# Designing a minibinder against flavodoxin

The target is flavodoxin from Thermotogae.

Target sequence: MKTAIIYATRSGTAEKCSAKISEMLSGESTVVNIKKVSSPDLSGYDSVIVGASIRIGKVQKEISEFVQKNLETLKAKRLGVFLCMGAGEENFNEYLSQNFPKEFLDKCKSKGFFGGEFNLERLGFLSKMMLKAASKGKPQPHIIPGNIDRFVKDFED

Starting binder sequence: NPEGGEILSPAEVLRLLNELIKEHREQIEEAAKEGKLTKEKVVELFLAFQKKAIKVLNRAEPSQHFEHLDAVIEFSQSVDKIYDALN

The predicted pose of the binder on its target:
């Protein structure tokens, strides 16, 4: 079983999650940043995983365009989809339906809500100040490793 | 509503945040035209923006607060570039 993991990322979170999935899959996999490879060749892959991050309810346009353009090819593959997002899990299914065709989602073997994170180390002075002030007294989002594990198990089952 | 004020729709939160962003950008541009743009001036203007932005963020649905904050952080990074370029 050969898998293509097609992702887009803004802060590196979806990239890290894609790398983790690639390490956990039992078969060969290729990790592809859709912003660097806009028309990946799917003909050599039995399976495709699509990963994105959410900004104000939307995935990256490169991801939505990839799925729309390749919908018929994707429907013939084993499929998974995951989202990295700072919003709570109760928004996950709504965000999936807003961003992906129903035909794609209905074919997905696995759908992963992976949570999200802020990385203070890559933020400048003013950005750190904003994050700390606005987060005061609020639990911050985090990546949920158990959900990545479950996603891979469901995908391979 | 534990944060004070009525909870705003996602669209209204976005609209208000975008208005604050535009205001802050204009204040930076005005200070630059007047020859007054320093690191200290950028911090002063940014703290005023921060105070207003946090009030709007606190009116977002709690499950979406960090999603809106992420957009504000993206803008704040553009101000970091200006700050870092000043002496």
């Amino acid at each position: 079983m050969k898998t293509a993991i097609i992702y887009a990322t803004r802060s590196g979170t979806a990239e890290k999650c894609s790398a983790k999935i690639s390490e956990m899959l039992s078969g060969e996999s290729t990790v592809v940043n859709i912003k660097k490879v806009s028309s990946p060749d799917l003909s050599g892959y039995d399976s495709v995983i699509v990963g994105a991050s959410i900004r104000i309810g939307k995935v990256q346009k490169e991801i939505s365009e990839f799925v729309q353009k390749n919908l018929e090819t994707l429907k013939a593959k084993r499929l998974g989809v995951f989202l990295c997002m700072g919003a709570g899990e109760e928004n996950f299914n709504e965000y999936l339906s807003q961003n992906f065709p129903k035909e794609f989602l209905d074919k997905c073997k696995s759908k992963g809500f992976f949570g999200g994170e802020f990385n203070l180390e890559r933020l400048g002075f003013l950005s750190k100040m904003m994050l700390k002030a606005a987060s005061k007294g609020k639990p911050q989002p985090h990546i949920i490793p158990g959900n990545i594990d479950r996603f891979v198990k469901d995908f391979e089952d | 509503n534990p944060e004070g004020g009525e909870i705003l729709s996602p669209a209204e939160v976005l609209r208000l945040l975008n208005e604050l962003i535009k205001e802050h950008r204009e204040q930076i541009e005005e200070a630059a035209k007047e020859g007054k743009l320093t690191k200290e001036k950028v911090v002063e203007l940014f703290l005023a923006f921060q105070k207003k932005a946090i009030k709007v963020l606190n009116r977002a649905e709690p499950s979406q607060h960090f999603e809106h904050l992420d957009a504000v952080i993206e803008f704040s990074q553009s101000v970091d570039k200006i700050y870092d370029a000043l002496n």

All structures and binding effects described here are inferred by computation, not observed in experiments.

## Mutant 1

Changing the binder's E to L at position 74 leaves predicted affinity about the same. Leucine still rests against target R55 but cannot form glutamate's salt bridge, which suggests that this charge pair is dispensable. The starting design is kept.

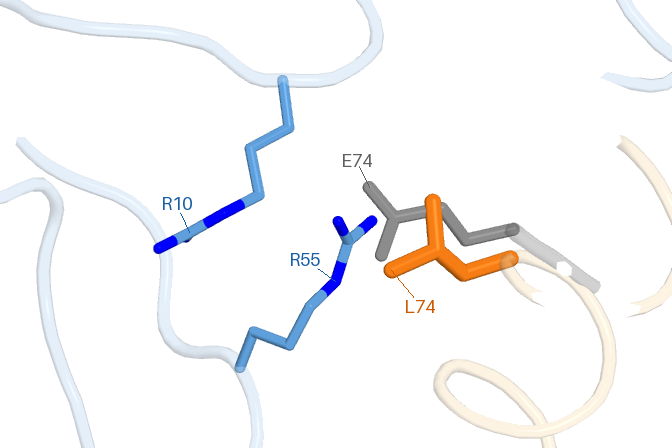
E to L at position 74 beside target R10 and R55, with the old side chain gray, the new one orange and target residues blue. Here and below, any dashes link polar atoms that lie close in one sampled model; the text goes by what most predictions agree on, which may be fewer bonds.

## Mutant 2

Combining L to F at position 57 with F to V at position 66 is predicted to weaken binding. F57 meets target A134 more fully, but the short valine loses the ring's reach to target K138, P139 and Q140. That loss may outweigh the gain, and neither mutation is kept.

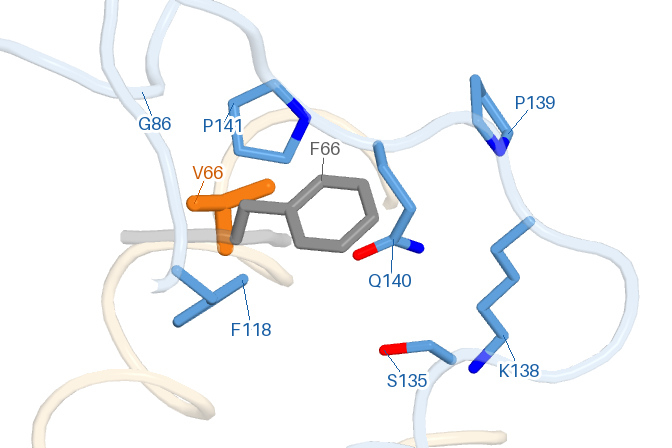
F to V at position 66, with target F118 and K138 to P141.

## Mutant 3

This mutant carries F to R at position 49, F to V at position 66 and A to K at position 71. It ranks lower than the starting design. K71 still touches target I56, but R49 leaves target M130 and V66 again misses much of the target's 138–141 loop. Losing either aromatic ring could be responsible.

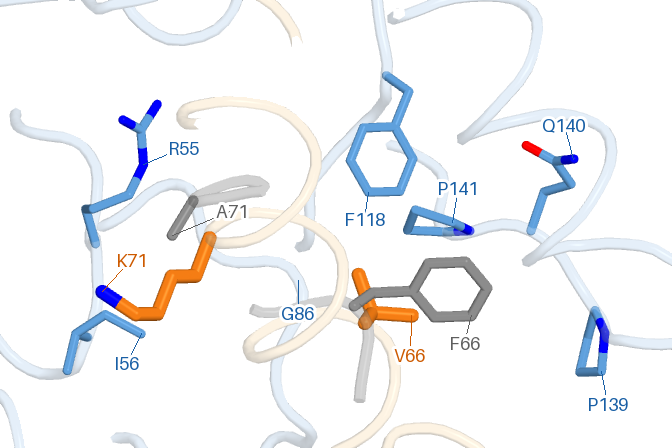
F to V at position 66 and A to K at position 71, with target I56, F118 and P141.

## Mutant 4

With A to Y at position 71, the binder is predicted to bind more tightly. Alanine, on the third helix, touches only target I56, whereas tyrosine spans both R55 and I56, probably burying more surface. Binder Q77 also gains a hydrogen bond to the backbone of target R122. This becomes the best design so far.

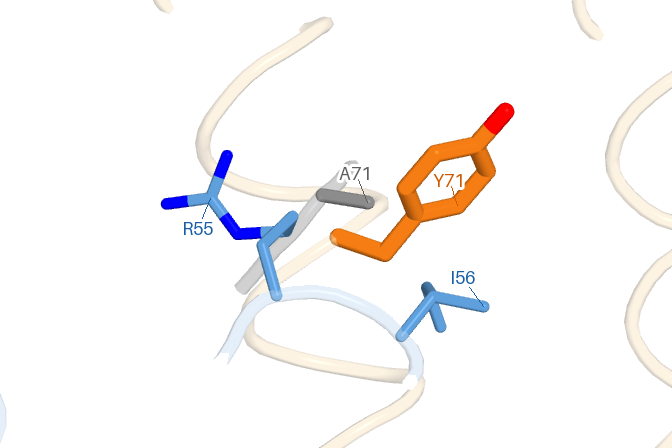
A to Y at position 71, with target R55 and I56.

## Mutant 5

After N to E at position 58 and L to D at position 69, predicted affinity falls. D69 forms a salt bridge with target K138 but gives up leucine's contact with target F118, while E58 finds no lasting partner. A charge pair may not repay the cost of placing a carboxylate on a nonpolar surface.

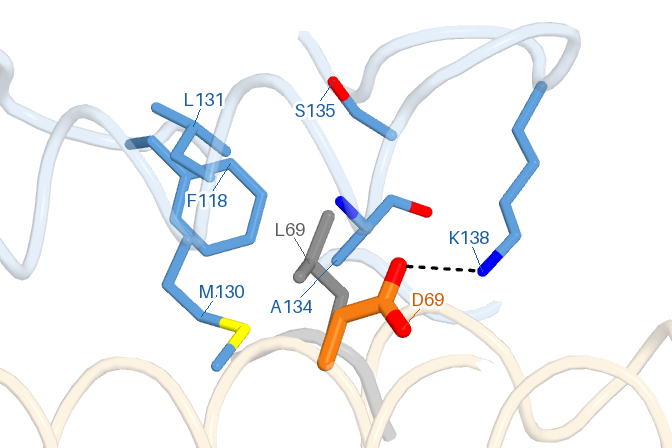
L to D at position 69, with target F118, A134 and K138.

## Mutant 6

The mutations are L to Y at position 69, D to A at position 70 and I to Y at position 73. The result is expected to be a much weaker binder. Y69 adds contacts, including a hydrogen bond to the backbone of target L131. However, position 70 loses a salt bridge to target R55, and position 73 loses target L123 and S127. Two bulky rings a helical turn apart may crowd this patch.

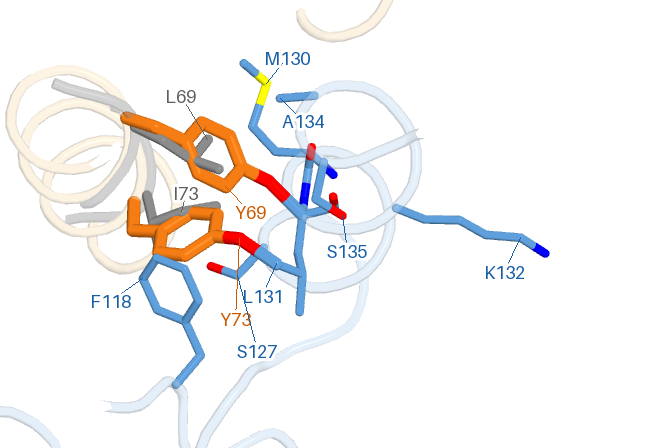
L to Y at position 69 and I to Y at position 73, with target F118, M130 and L131.

## Mutant 7

Together, V to I at position 42, E to V at position 67 and D to S at position 70 are predicted to weaken binding greatly. Binder E67 hydrogen-bonds to target Y95 and to the backbone of target I56 and G57, which valine's side chain cannot do. S70 also loses the salt bridge to target R55. Position 42 is peripheral, so these polar losses are the likelier cause.

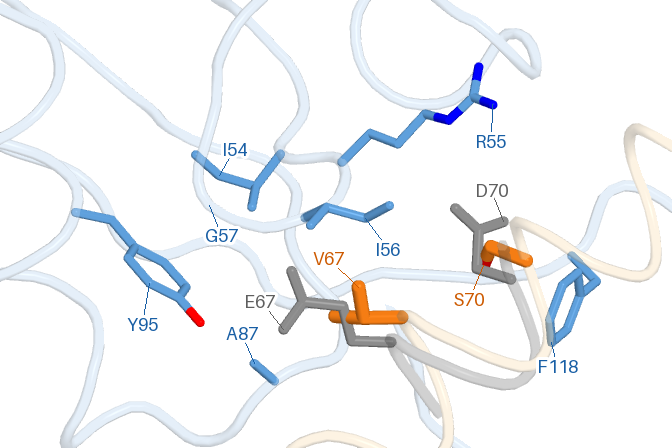
E to V at position 67 and D to S at position 70, with target R55, I56, G57 and Y95.

## Mutant 8

With F to P at position 46, I to R at position 73 and E to K at position 74, the design ranks far lower. No reliable bound arrangement emerges, so only the old contacts offer clues. Proline may distort the second helix, arginine puts charge where isoleucine met target M130 and L131, and lysine could repel target R55.

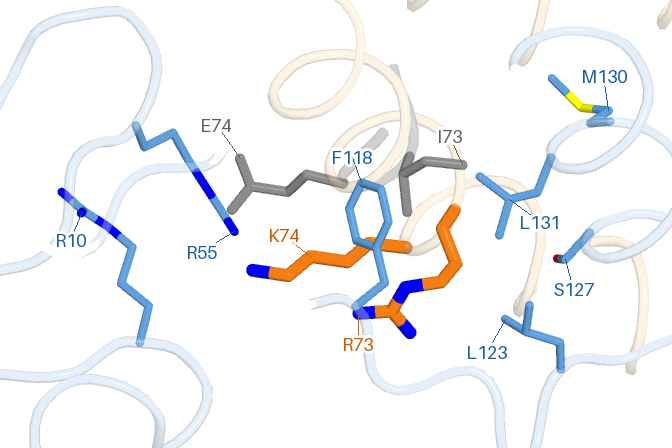
I to R at position 73 and E to K at position 74, with target R55, M130 and L131.

## Mutant 9

Pairing I to L at position 54 with S to P at position 76 makes predicted affinity fall sharply. The original residues touch target A133 and A134, and target S127, respectively, but the mutant cannot be placed with confidence. Proline is the stronger suspect, since it lacks the amide hydrogen needed midway along a helix.

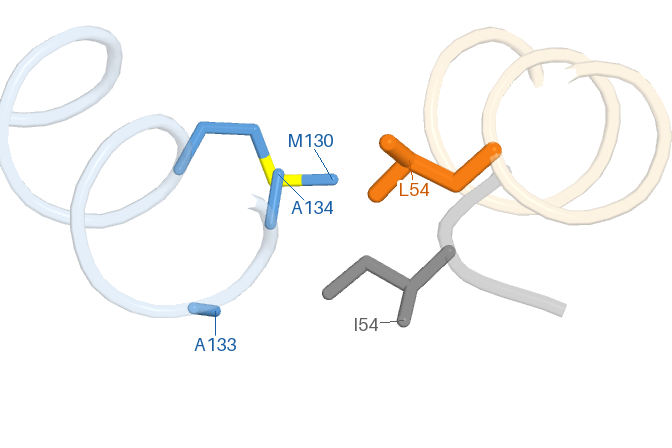
I to L at position 54, with target M130, A133 and A134.

## Mutant 10

This mutant combines E to Y at position 67, V to F at position 72 and Q to T at position 77. It is predicted to bind much more weakly. Y67 touches the same target I56, A87 and Y95 but makes none of glutamate's hydrogen bonds, suggesting that filling the space is insufficient. Other losses may contribute, as F72 only grazes target M130 and T77 no longer reaches target R122 or L123.

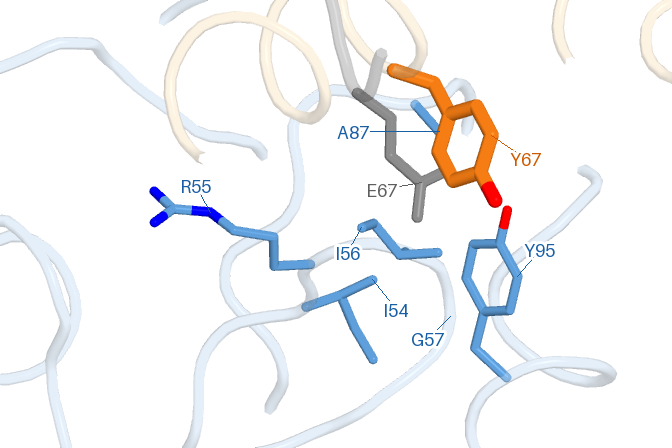
E to Y at position 67, with target I56, G57, A87 and Y95.

## Mutant 11

After Q to K at position 64 and H to F at position 68, predicted affinity rises. K64, in a loop, lies against target N91, whose hydrogen bond passes from binder position 64 to S63. F68 offers target I56 a less polar ring than histidine, plausibly a better match for an aliphatic side chain. Their effects cannot be separated, and both join Y71 in the best design so far.

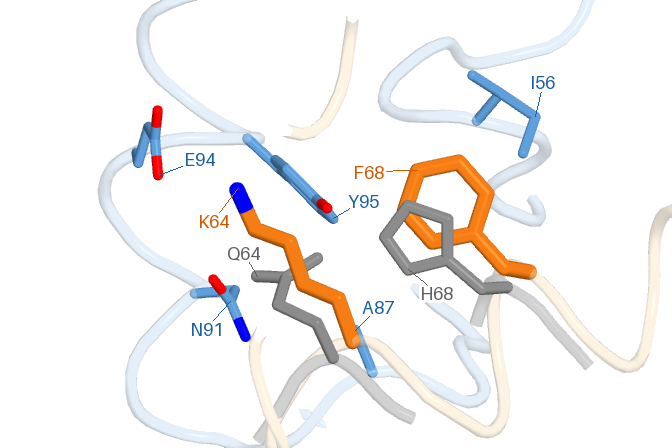
Q to K at position 64 and H to F at position 68, with target I56 and N91.

## Mutant 12

The mutations are L to F at position 57, F to L at position 66 and E to V at position 67. The mutant ranks far lower. Although F57 contacts target A134, L66 loses target S135 and K138 to Q140, and V67 forfeits glutamate's hydrogen bonds. Two neighboring anchors appear to be compromised at once.

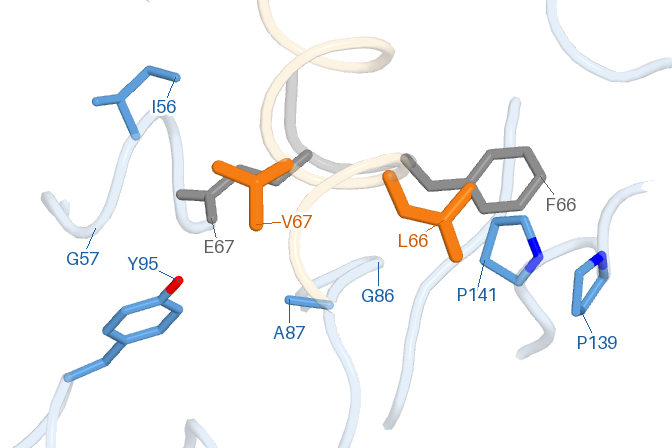
F to L at position 66 and E to V at position 67, with target I56, Y95, P139 and P141.

## Mutant 13

With L to N at position 57, F to W at position 68 and D to N at position 70, predicted affinity is essentially unchanged. N57 remains marginal, W68 still covers target I56, and N70 still meets target F118. Preserved contacts may explain this tolerance. The mutations are not carried forward.

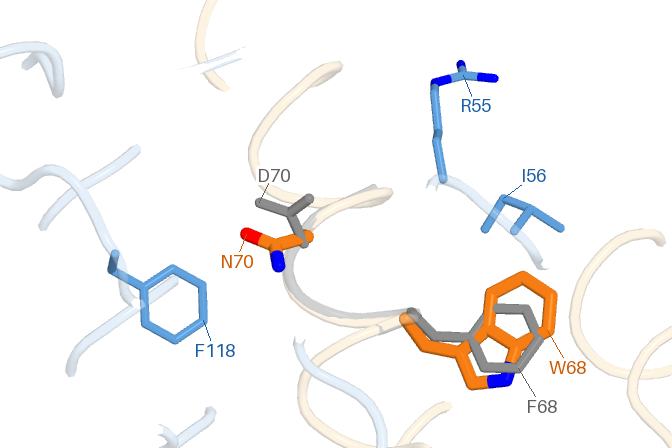
D to N at position 70 and F to W at position 68, with target R55, I56 and F118.

## Mutant 14

Introducing F to I at position 46, F to K at position 68 and Y to S at position 71 is predicted to weaken binding substantially. I46 loses target M129 and M130 and only brushes L126. K68 scarcely reaches target I56, and S71 loses target R55. Removing three rings probably uncovers nonpolar surface on two separate patches.

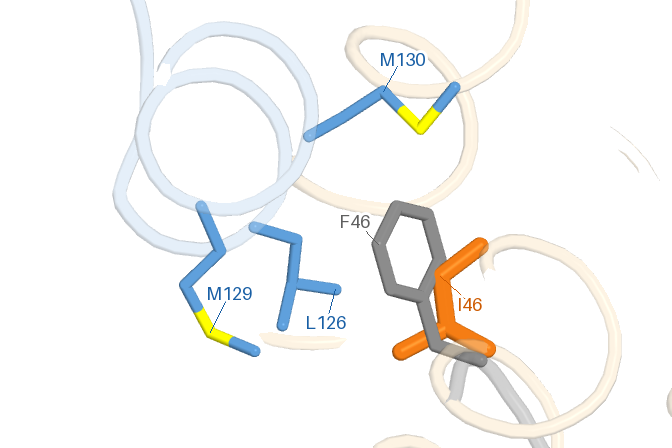
F to I at position 46, with target L126, M129 and M130.

## Mutant 15

A design with E to L at position 67, Y to L at position 71 and E to M at position 74 is expected to be a far weaker binder. Both leucines touch target I56, but the hydrogen bonds of E67 and the contact between Y71 and target R55 disappear. M74 loses its salt bridge too, though mutant 1 suggests that this matters less.

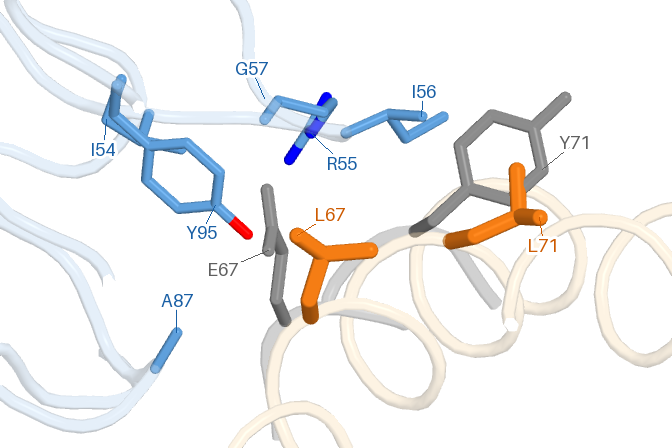
E to L at position 67 and Y to L at position 71, with target R55, I56, G57 and Y95.

## Mutant 16

This mutant carries F to H at position 49, H to F at position 65 and S to K at position 78. It is predicted to bind more tightly. F65, at the start of the third helix, keeps target K138 and adds A134. H49 largely withdraws from target M130, and position 78 stays off the interface. The added nonpolar contact is a plausible cause, though it is not tested alone. All three mutations enter the best design so far.

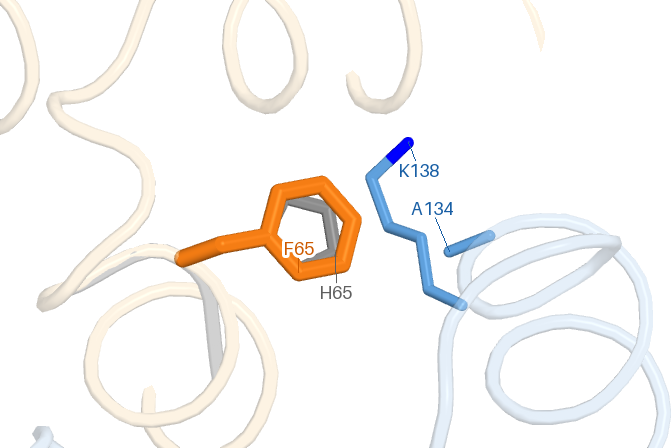
H to F at position 65, with target A134 and K138.

## Mutant 17

Changing E to D at position 74 gives a design that ranks about the same. The shorter acid keeps its salt bridge with target R55 and adds another with target R10, again suggesting that charge pairing here contributes little. E74 is retained.

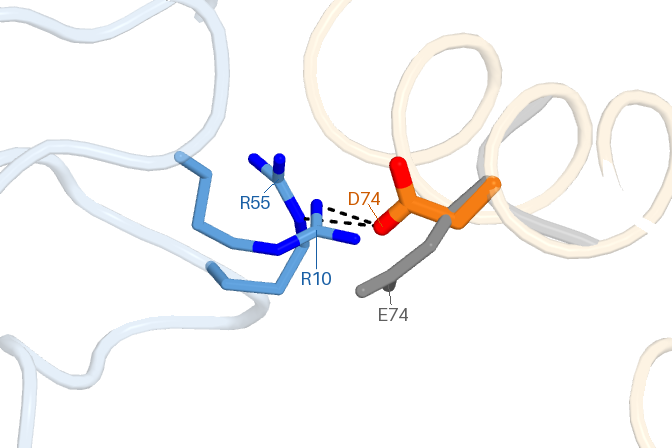
E to D at position 74, with target R10 and R55.

## Mutant 18

With F to Y at position 46 and Y to G at position 83, predicted affinity falls steeply. Y46 leaves target L126, M129 and M130 to hydrogen-bond with S127, while glycine abandons target F125 and L126. Binder L47 and Q50 change partners too, suggesting that the binder shifts when these hydrophobic contacts go.

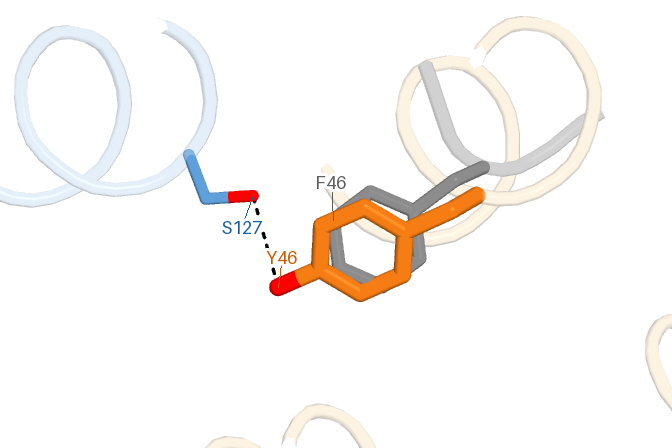
F to Y at position 46 beside target S127, with the old binder superimposed on the new pose.

## The final design

The best design overall is mutant 16, which ranks far higher than the start. It carries H49, K64, F65, F68, Y71 and K78.

Final binder sequence: NPEGGEILSPAEVLRLLNELIKEHREQIEEAAKEGKLTKEKVVELFLAHQKKAIKVLNRAEPSKFFEFLDYVIEFSQKVDKIYDALN

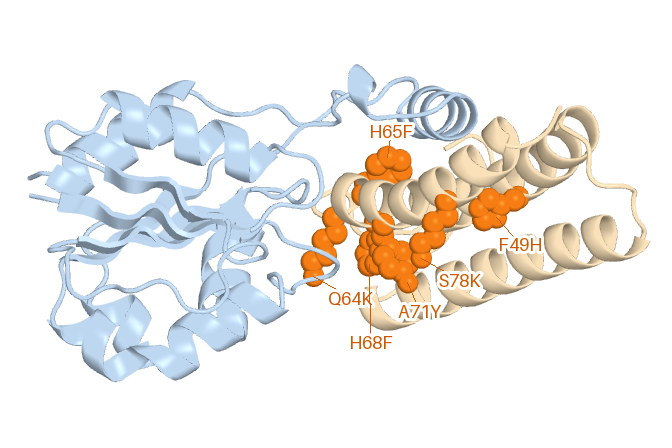
The final complex, with the target pale blue, the binder pale orange and side chains that differ from the start as orange spheres.

## What the target wants from a binder

The predictions favor aromatic side chains along the binder's third helix: F65 and F66 around target K138, F or W at position 68 against target I56, and Y71 across target R55 and I56. Only the benefit of Y71 is isolated by a single mutation. Binder F46 and Y83 cover the target's hydrophobic residues from F125 to M130, while the medium-sized aliphatic L69 and I73 suit the surface near target F118.

Among polar residues, the predictions favor E67, with its hydrogen bonds to the target backbone and Y95. Every mutant replacing it ranks far lower, although each has other mutations. Binder D80 also bonds to the target backbone, but is never varied. Position 74 tolerates either an acid or leucine.

The predictions argue against proline within the binding helices, smaller residues in place of the aromatic anchors, and charge or extra bulk at positions 69 and 73. They favor covering nonpolar surface and preserving hydrogen bonds to the target backbone over adding salt bridges.